Q: The target is a DUF3168 domain-containing protein. What do the predictions say about this pair?

Target: MQAAEKIYSLLSDLVDGRVYPLYVPETSETADSYIVYQIIHTEPDNTLDGVTGHEWVRAQIDIYHDNYDDMLALASRVVGRLDSITPSNYLGVQHHYDSGQYRAIIEYEFWQTYF

Starting binder: SELAFVYWLMREMGIPDDEESQRAIEIARQKGRALLRRLRGLSGDDRHRAAEQFYRSVSRELKRNHPSLFASPKDSDFWYAVIGHLAQVALQNV

This is the structural model for those sequences.
């Protein structure tokens, strides 16, 4: 399962399928909540004979909500879902507010098999 | 490859794999490859601006030329995710 598939699978039901790579679409800008992710880096685990089908993935997960407490709750649930990936590391979180929208910016890394 | 997630998501969301969808995927794929070539001549913030321009431009083109693909919120979400994914793939492979 590729990294994008894993992120979508783990998180989509938290936000009614509003999980997007890189950019929020116009249709979701007014939604109560949505998630935008970016695959920052992938480092394949290769041998002298080629790829193993394993990789370390570092992702940024941006959580948007129109309510502060609900943003914090959603961020906590997202971390809990990503923590089910073994092995994985929660690297940190930042919080922002802009124009009536609360955002948590989570950085996570995880090991994954893509075949 | 760049389309593996696209077809996986298509099945996951129940989006029909019909002739019109295949034409739209091919348009998006070709423009994504062109974005990758353009990014190799750019650096820093110019790459992010080019990727965002790609996202907006391809979204407008597909909505204009294939409006039925964007007829429902769920279908629209799929197509926006496809275009965003191809931008991400181009940025990752530059």

A: Every structure and outcome here reflects a model's picture of the interface, not a laboratory measurement.

Q: The first round tries D77E in the binder. What happens?

A: The modelled interaction stays about level. Asp77, on the binder's fifth helix, hydrogen-bonds to and rests against the target's Tyr20. Glu does both too, so the extra carbon seems tolerated. The starting design remains the current lead.

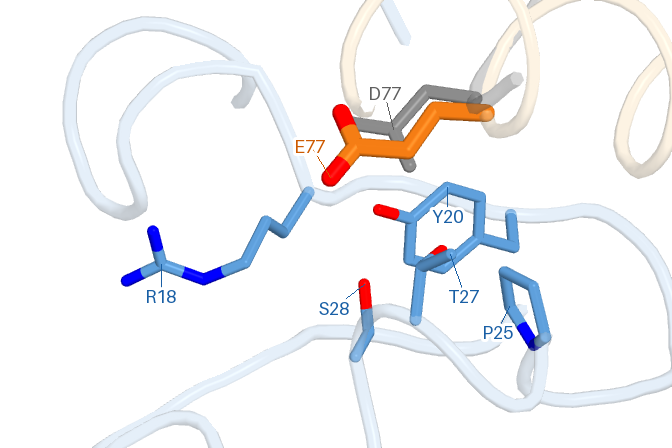
D77E near the target's Tyr20, Pro25 and Thr27, with the old side chain gray, the new one orange and target residues blue. The close-ups each come from a single predicted structure, whose polar contacts are dashed; the text goes by what most predictions agree on, which may be fewer bonds.

Q: What about K63N+G84N+Q88M?

A: The calculation strongly disfavors it. On the fifth helix, Met88 trades glutamine's hydrogen bond to the target's Ile39 backbone for wider packing, adding Pro21 and Tyr37 to Leu22, Gln38 and Ile39. Asn84 hydrogen-bonds to the backbone of target Pro21 and Tyr23, while Asn63, on the third helix, gives up a faint contact with Glu26. Elsewhere, binder Leu91 gains packing on Leu22, but binder Glu12 leaves Tyr8 and Glu52 loses its bond to Tyr23. The binder may be shifting, though no single swap can be blamed.

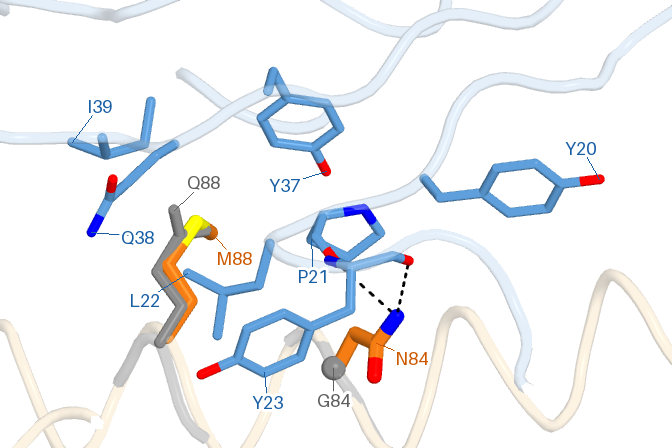
Q88M and G84N beside target Pro21, Leu22, Tyr23, Tyr37, Gln38 and Ile39.

Q: How does F5L+E52D+Y55F fare?

A: It is far inferior by the score, and the model cannot place the binder reliably. In the current lead, Phe5 on the first helix covers target Ala4 and Glu5, while Glu52 and Tyr55 on the third helix meet Tyr23. Each swap trims a contacting side chain, but their effects cannot be separated.

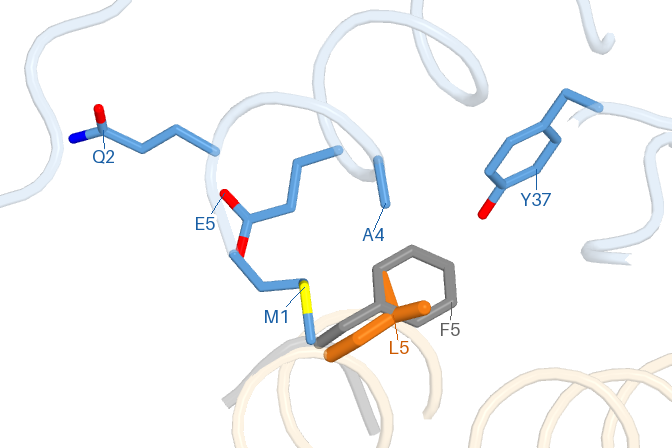
F5L near target Ala4, Glu5 and Tyr37.

Q: And Q88R by itself?

A: The predicted effect is sharply negative, again without a dependable binding arrangement. Gln88 lies against target Leu22, Gln38 and Ile39, a largely nonpolar patch that probably accommodates arginine's long, charged side chain poorly.

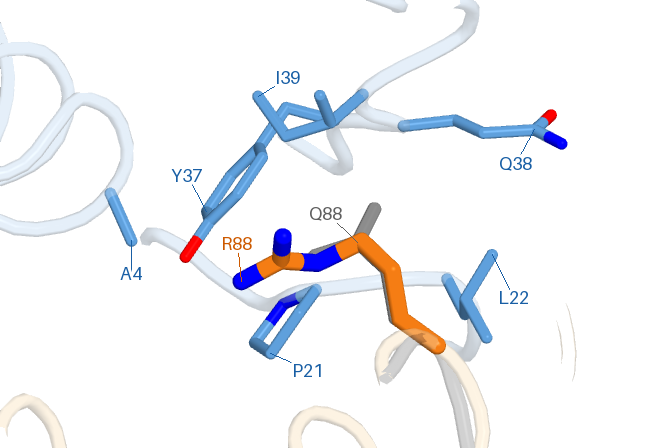
Q88R laid onto the earlier design's pose, among target Leu22, Gln38 and Ile39.

Q: What does Q92W do?

A: The modelled interaction gets weaker. Near the end of the fifth helix, Trp92 keeps glutamine's packing and backbone hydrogen bond at target Ile39 and extends along Ile40, His41 and Thr42. These contacts do not explain the decline; touching more surface is evidently not enough.

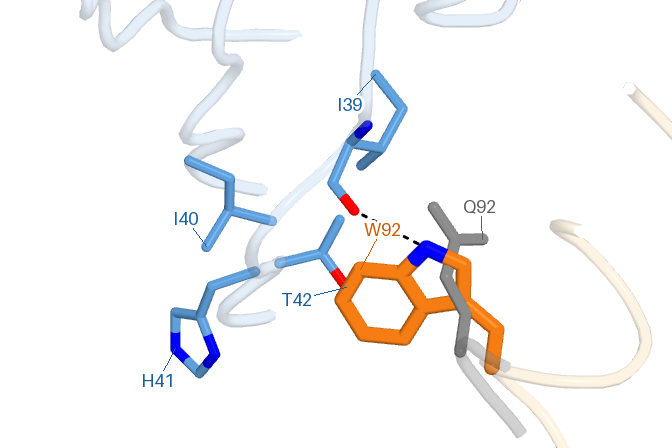
Q92W alongside target Ile39, Ile40, His41 and Thr42.

Q: How does Q88V compare?

A: It is computed to be highly unfavorable. Valine retains only target Leu22, losing Gln38, Ile39 and the hydrogen bond, and binder Gln92 stops packing on Ile39 too. New contacts from binder Tyr55 to Pro25 and Arg56 to the Val24 backbone do not compensate. Valine is likely too short to reach the target's strand, and its branching suits helices poorly.

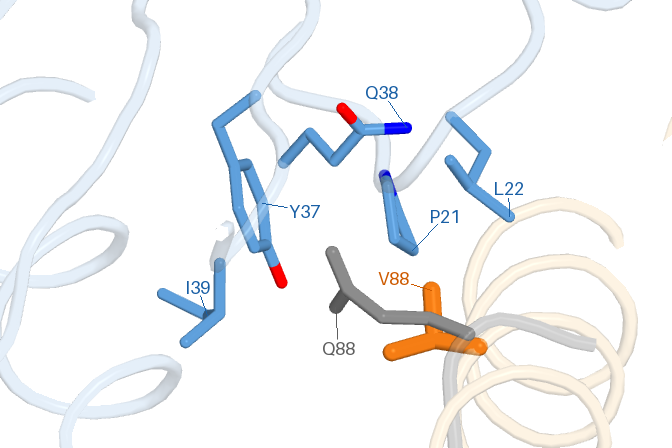
Q88V facing target Leu22, Gln38 and Ile39.

Q: What comes of Q92R?

A: The predicted effect is roughly neutral. Arg92 still leans on target Ile39 but lacks glutamine's backbone hydrogen bond, suggesting that bond is dispensable. Gln92 stays.

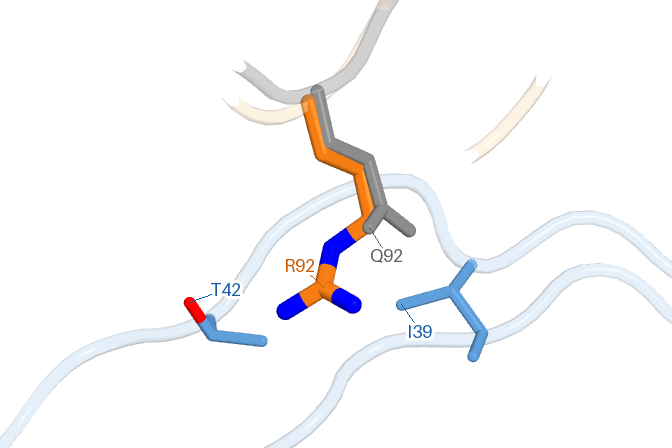
Q92R near target Ile39 and Thr42.

Q: And F5I?

A: The modelled interaction gets much weaker. Ile5 touches target Ala4 and Glu5 just as Phe5 does, but binder Glu12 loses Tyr8, while binder Arg56 gains a bond to the Val24 backbone. The flat ring may seat the first helix in a way the smaller, branched isoleucine cannot.

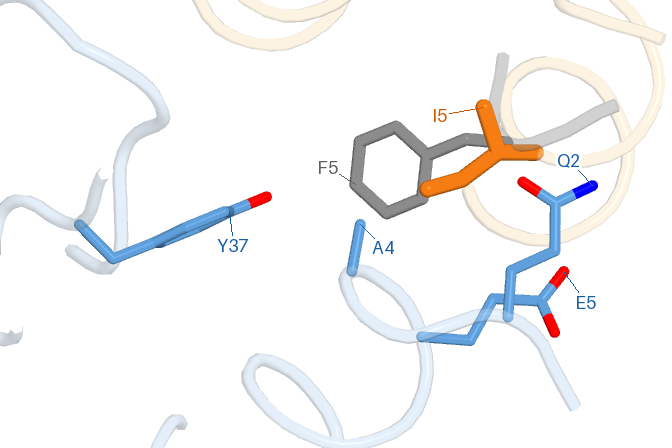
F5I beside target Ala4 and Glu5.

Q: What happens with W8F?

A: The calculation favors it, and it becomes the current lead. On the first helix, Phe8 packs against target Glu5 and Tyr8 as tryptophan does, and binder Tyr80 picks up Glu26. The smaller ring perhaps fits the target's helix more comfortably, though its unchanged partners leave the reason open.

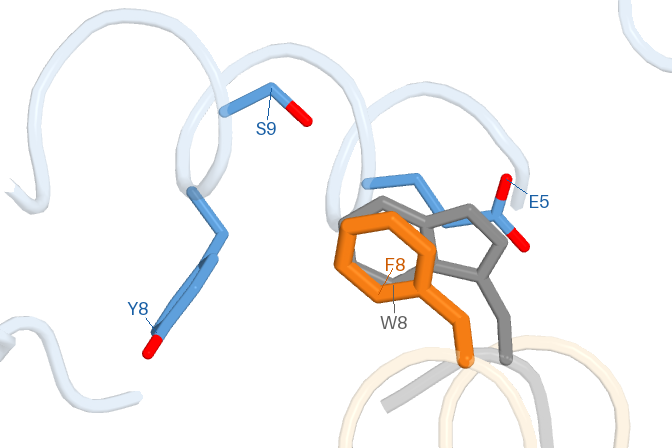
W8F against target Glu5, Tyr8 and Ser9.

Q: From there, how does F8S+L9V+Y80L do?

A: The predicted effect is strongly negative, and no trustworthy placement emerges. Binder Phe8 and Leu9 both meet the target's Tyr8, while Tyr80, on the fifth helix, packs on Pro25 and Glu26 and hydrogen-bonds to the latter. Shrinking all three plausibly strips packing from two patches at once, though each swap's share is unknown.

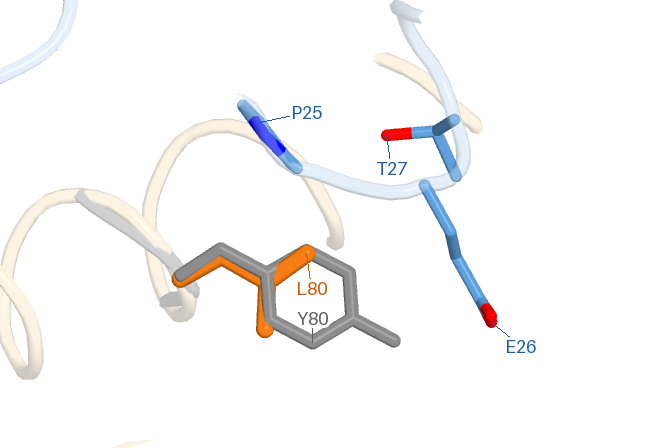
Y80L laid onto the earlier design's pose, by target Pro25, Glu26 and Thr27.

Q: What about L91A?

A: It is inferior by the score. Leu91, late in the fifth helix, only grazes target Leu22, and alanine makes no lasting contact. Even that light hydrophobic cover may matter, or leucine may support the binder's own fold.

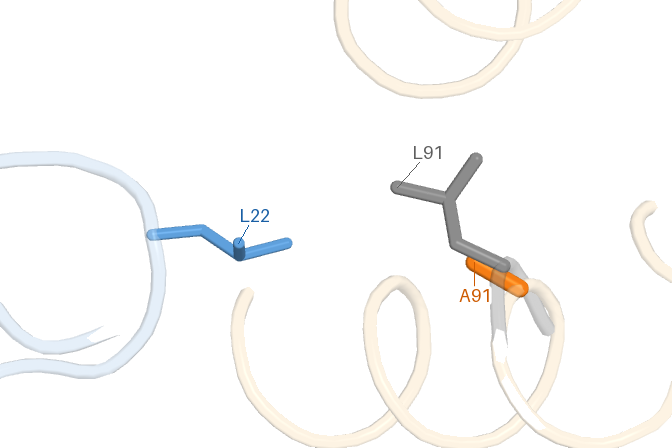
L91A opposite target Leu22.

Q: And V89I?

A: The score is essentially unchanged. Neither side chain at this fifth-helix position consistently reaches the target, which fits the lack of effect. Val89 stays.

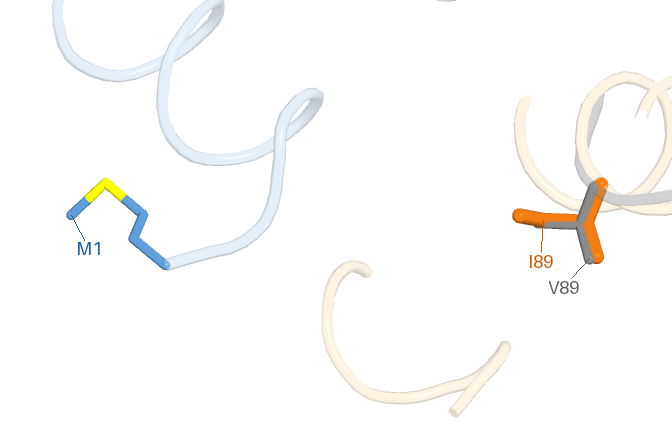
V89I with the target's Met1.

Q: How does H48R+E52R+Q88A turn out?

A: It is computed to be unfavorable. On the third helix, Arg48 skims target Tyr23 but loses histidine's faint contact with Gln38, and Arg52 preserves the packing and backbone bond at Tyr23. Ala88 keeps Leu22 but loses Ile39 entirely, although binder His85 and Leu91 gain Pro21 and Leu22, respectively. Losing Ile39 echoes Q88V and is a plausible cause, but the arginines could contribute.

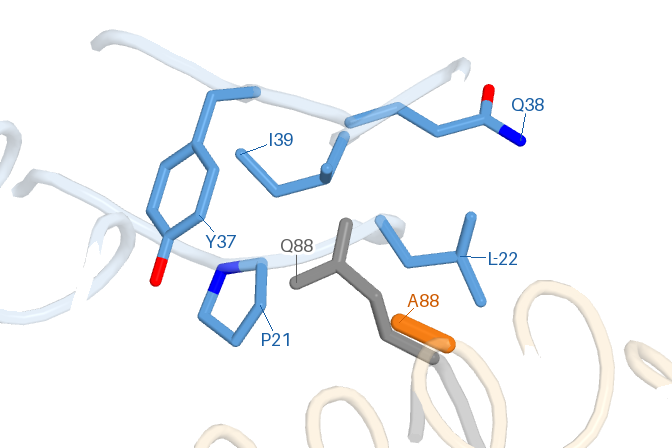
Q88A near target Pro21, Leu22 and Ile39.

Q: What does A51Y do?

A: It is heavily disfavored by the calculation, which finds no convincing docked arrangement. Ala51, on the third helix, just brushes target Tyr23, and there is probably no room for another large ring.

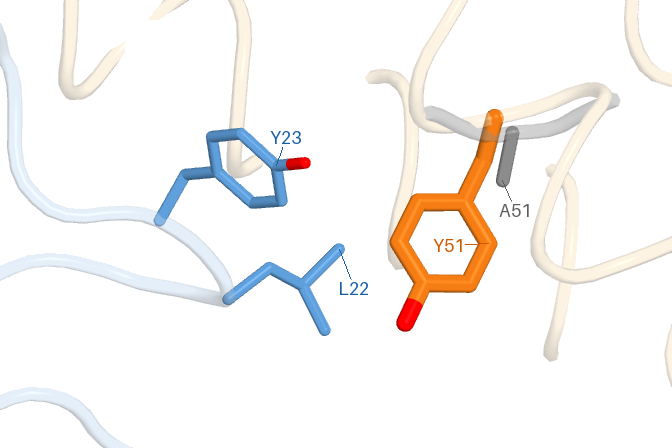
A51Y next to target Leu22 and Tyr23.

Q: And E52Q+A81S+Q88M?

A: The modelled interaction gets stronger, making this the current lead. Gln52 keeps the backbone hydrogen bond to target Tyr23 but not the packing. Ser81, on the fifth helix, settles against Pro21, which alanine hardly reaches. Met88 gives up the Ile39 hydrogen bond and spreads across Pro21, Leu22, Tyr37, Gln38 and Ile39, a surface suited to a flexible, nonpolar chain. Binder His85 also gains Pro21, and Leu91 gains Leu22.

No swap earns the credit alone. Met88 has the same partners in the much weaker K63N+G84N+Q88M round, so context appears to matter.

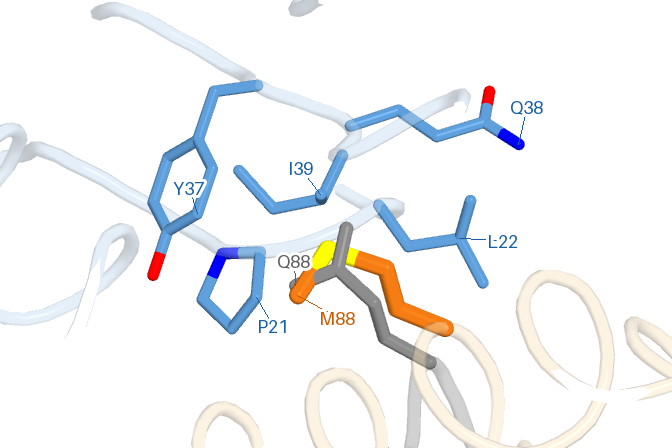
Q88M amid target Pro21, Leu22, Tyr37, Gln38 and Ile39.

Q: What is the effect of G84R?

A: It is computed to be very unfavorable, and the binder's position becomes uncertain. Binder Gly84 lies close to target Pro21 and Leu22. Having no side chain probably lets the fifth helix approach this loop, whereas arginine would crowd it. Crowding could also account for the earlier result involving Asn84, despite its hydrogen bonds.

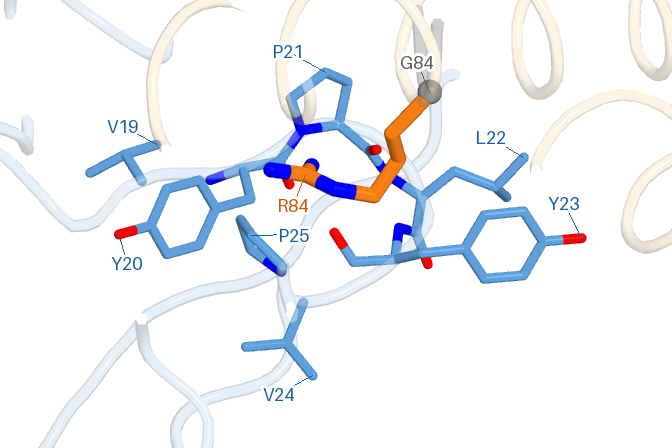
G84R laid onto the earlier design's pose, by target Pro21, Leu22 and Tyr23.

Q: Which design comes out best overall?

A: The one carrying W8F+E52Q+A81S+Q88M. It is superior to the start by the score, and its interface is confidently predicted. That model also shows binder Lys63 in a salt bridge with target Glu26, and Asp77 hydrogen-bonding to Thr27 as well as Tyr20.

Final binder: SELAFVYFLMREMGIPDDEESQRAIEIARQKGRALLRRLRGLSGDDRHRAAQQFYRSVSRELKRNHPSLFASPKDSDFWYSVIGHLAMVALQNV

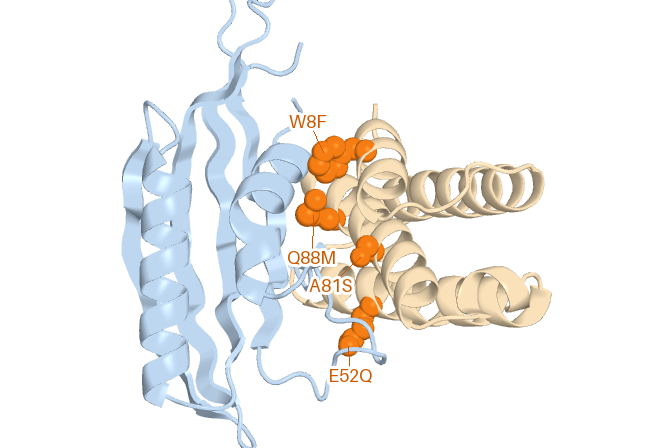
The whole final complex, with the target pale blue, the binder pale orange and side chains that differ from the start as orange spheres.

Q: So what does this target want from a binder?

A: The predictions favor coverage of three regions. Against the target's helix at Ala4, Glu5 and Tyr8, they prefer phenylalanine at binder positions 5 and 8, with Leu9 and Glu12 alongside.

Along the target's stretch from Tyr20 to Thr27, the best design uses Asp at 77, where Glu also serves, tyrosines at 55 and 80, and Gln52, Lys63, Ser81 and His85, though most of these are not tested singly. Positions 51 and 84 appear to need very small residues.

Across target Pro21, Leu22 and Tyr37 to Ile39, the predictions favor a long, uncharged side chain at binder position 88: Gln, or Met in the company of Gln52 and Ser81. Leu91 is worth keeping, and position 92 accepts Gln or Arg.

They disfavor arginine or a short side chain at 88, isoleucine at 5, alanine at 91, tryptophan at 92, and bulk at 51 or 84, where the binder runs close to the target's loop.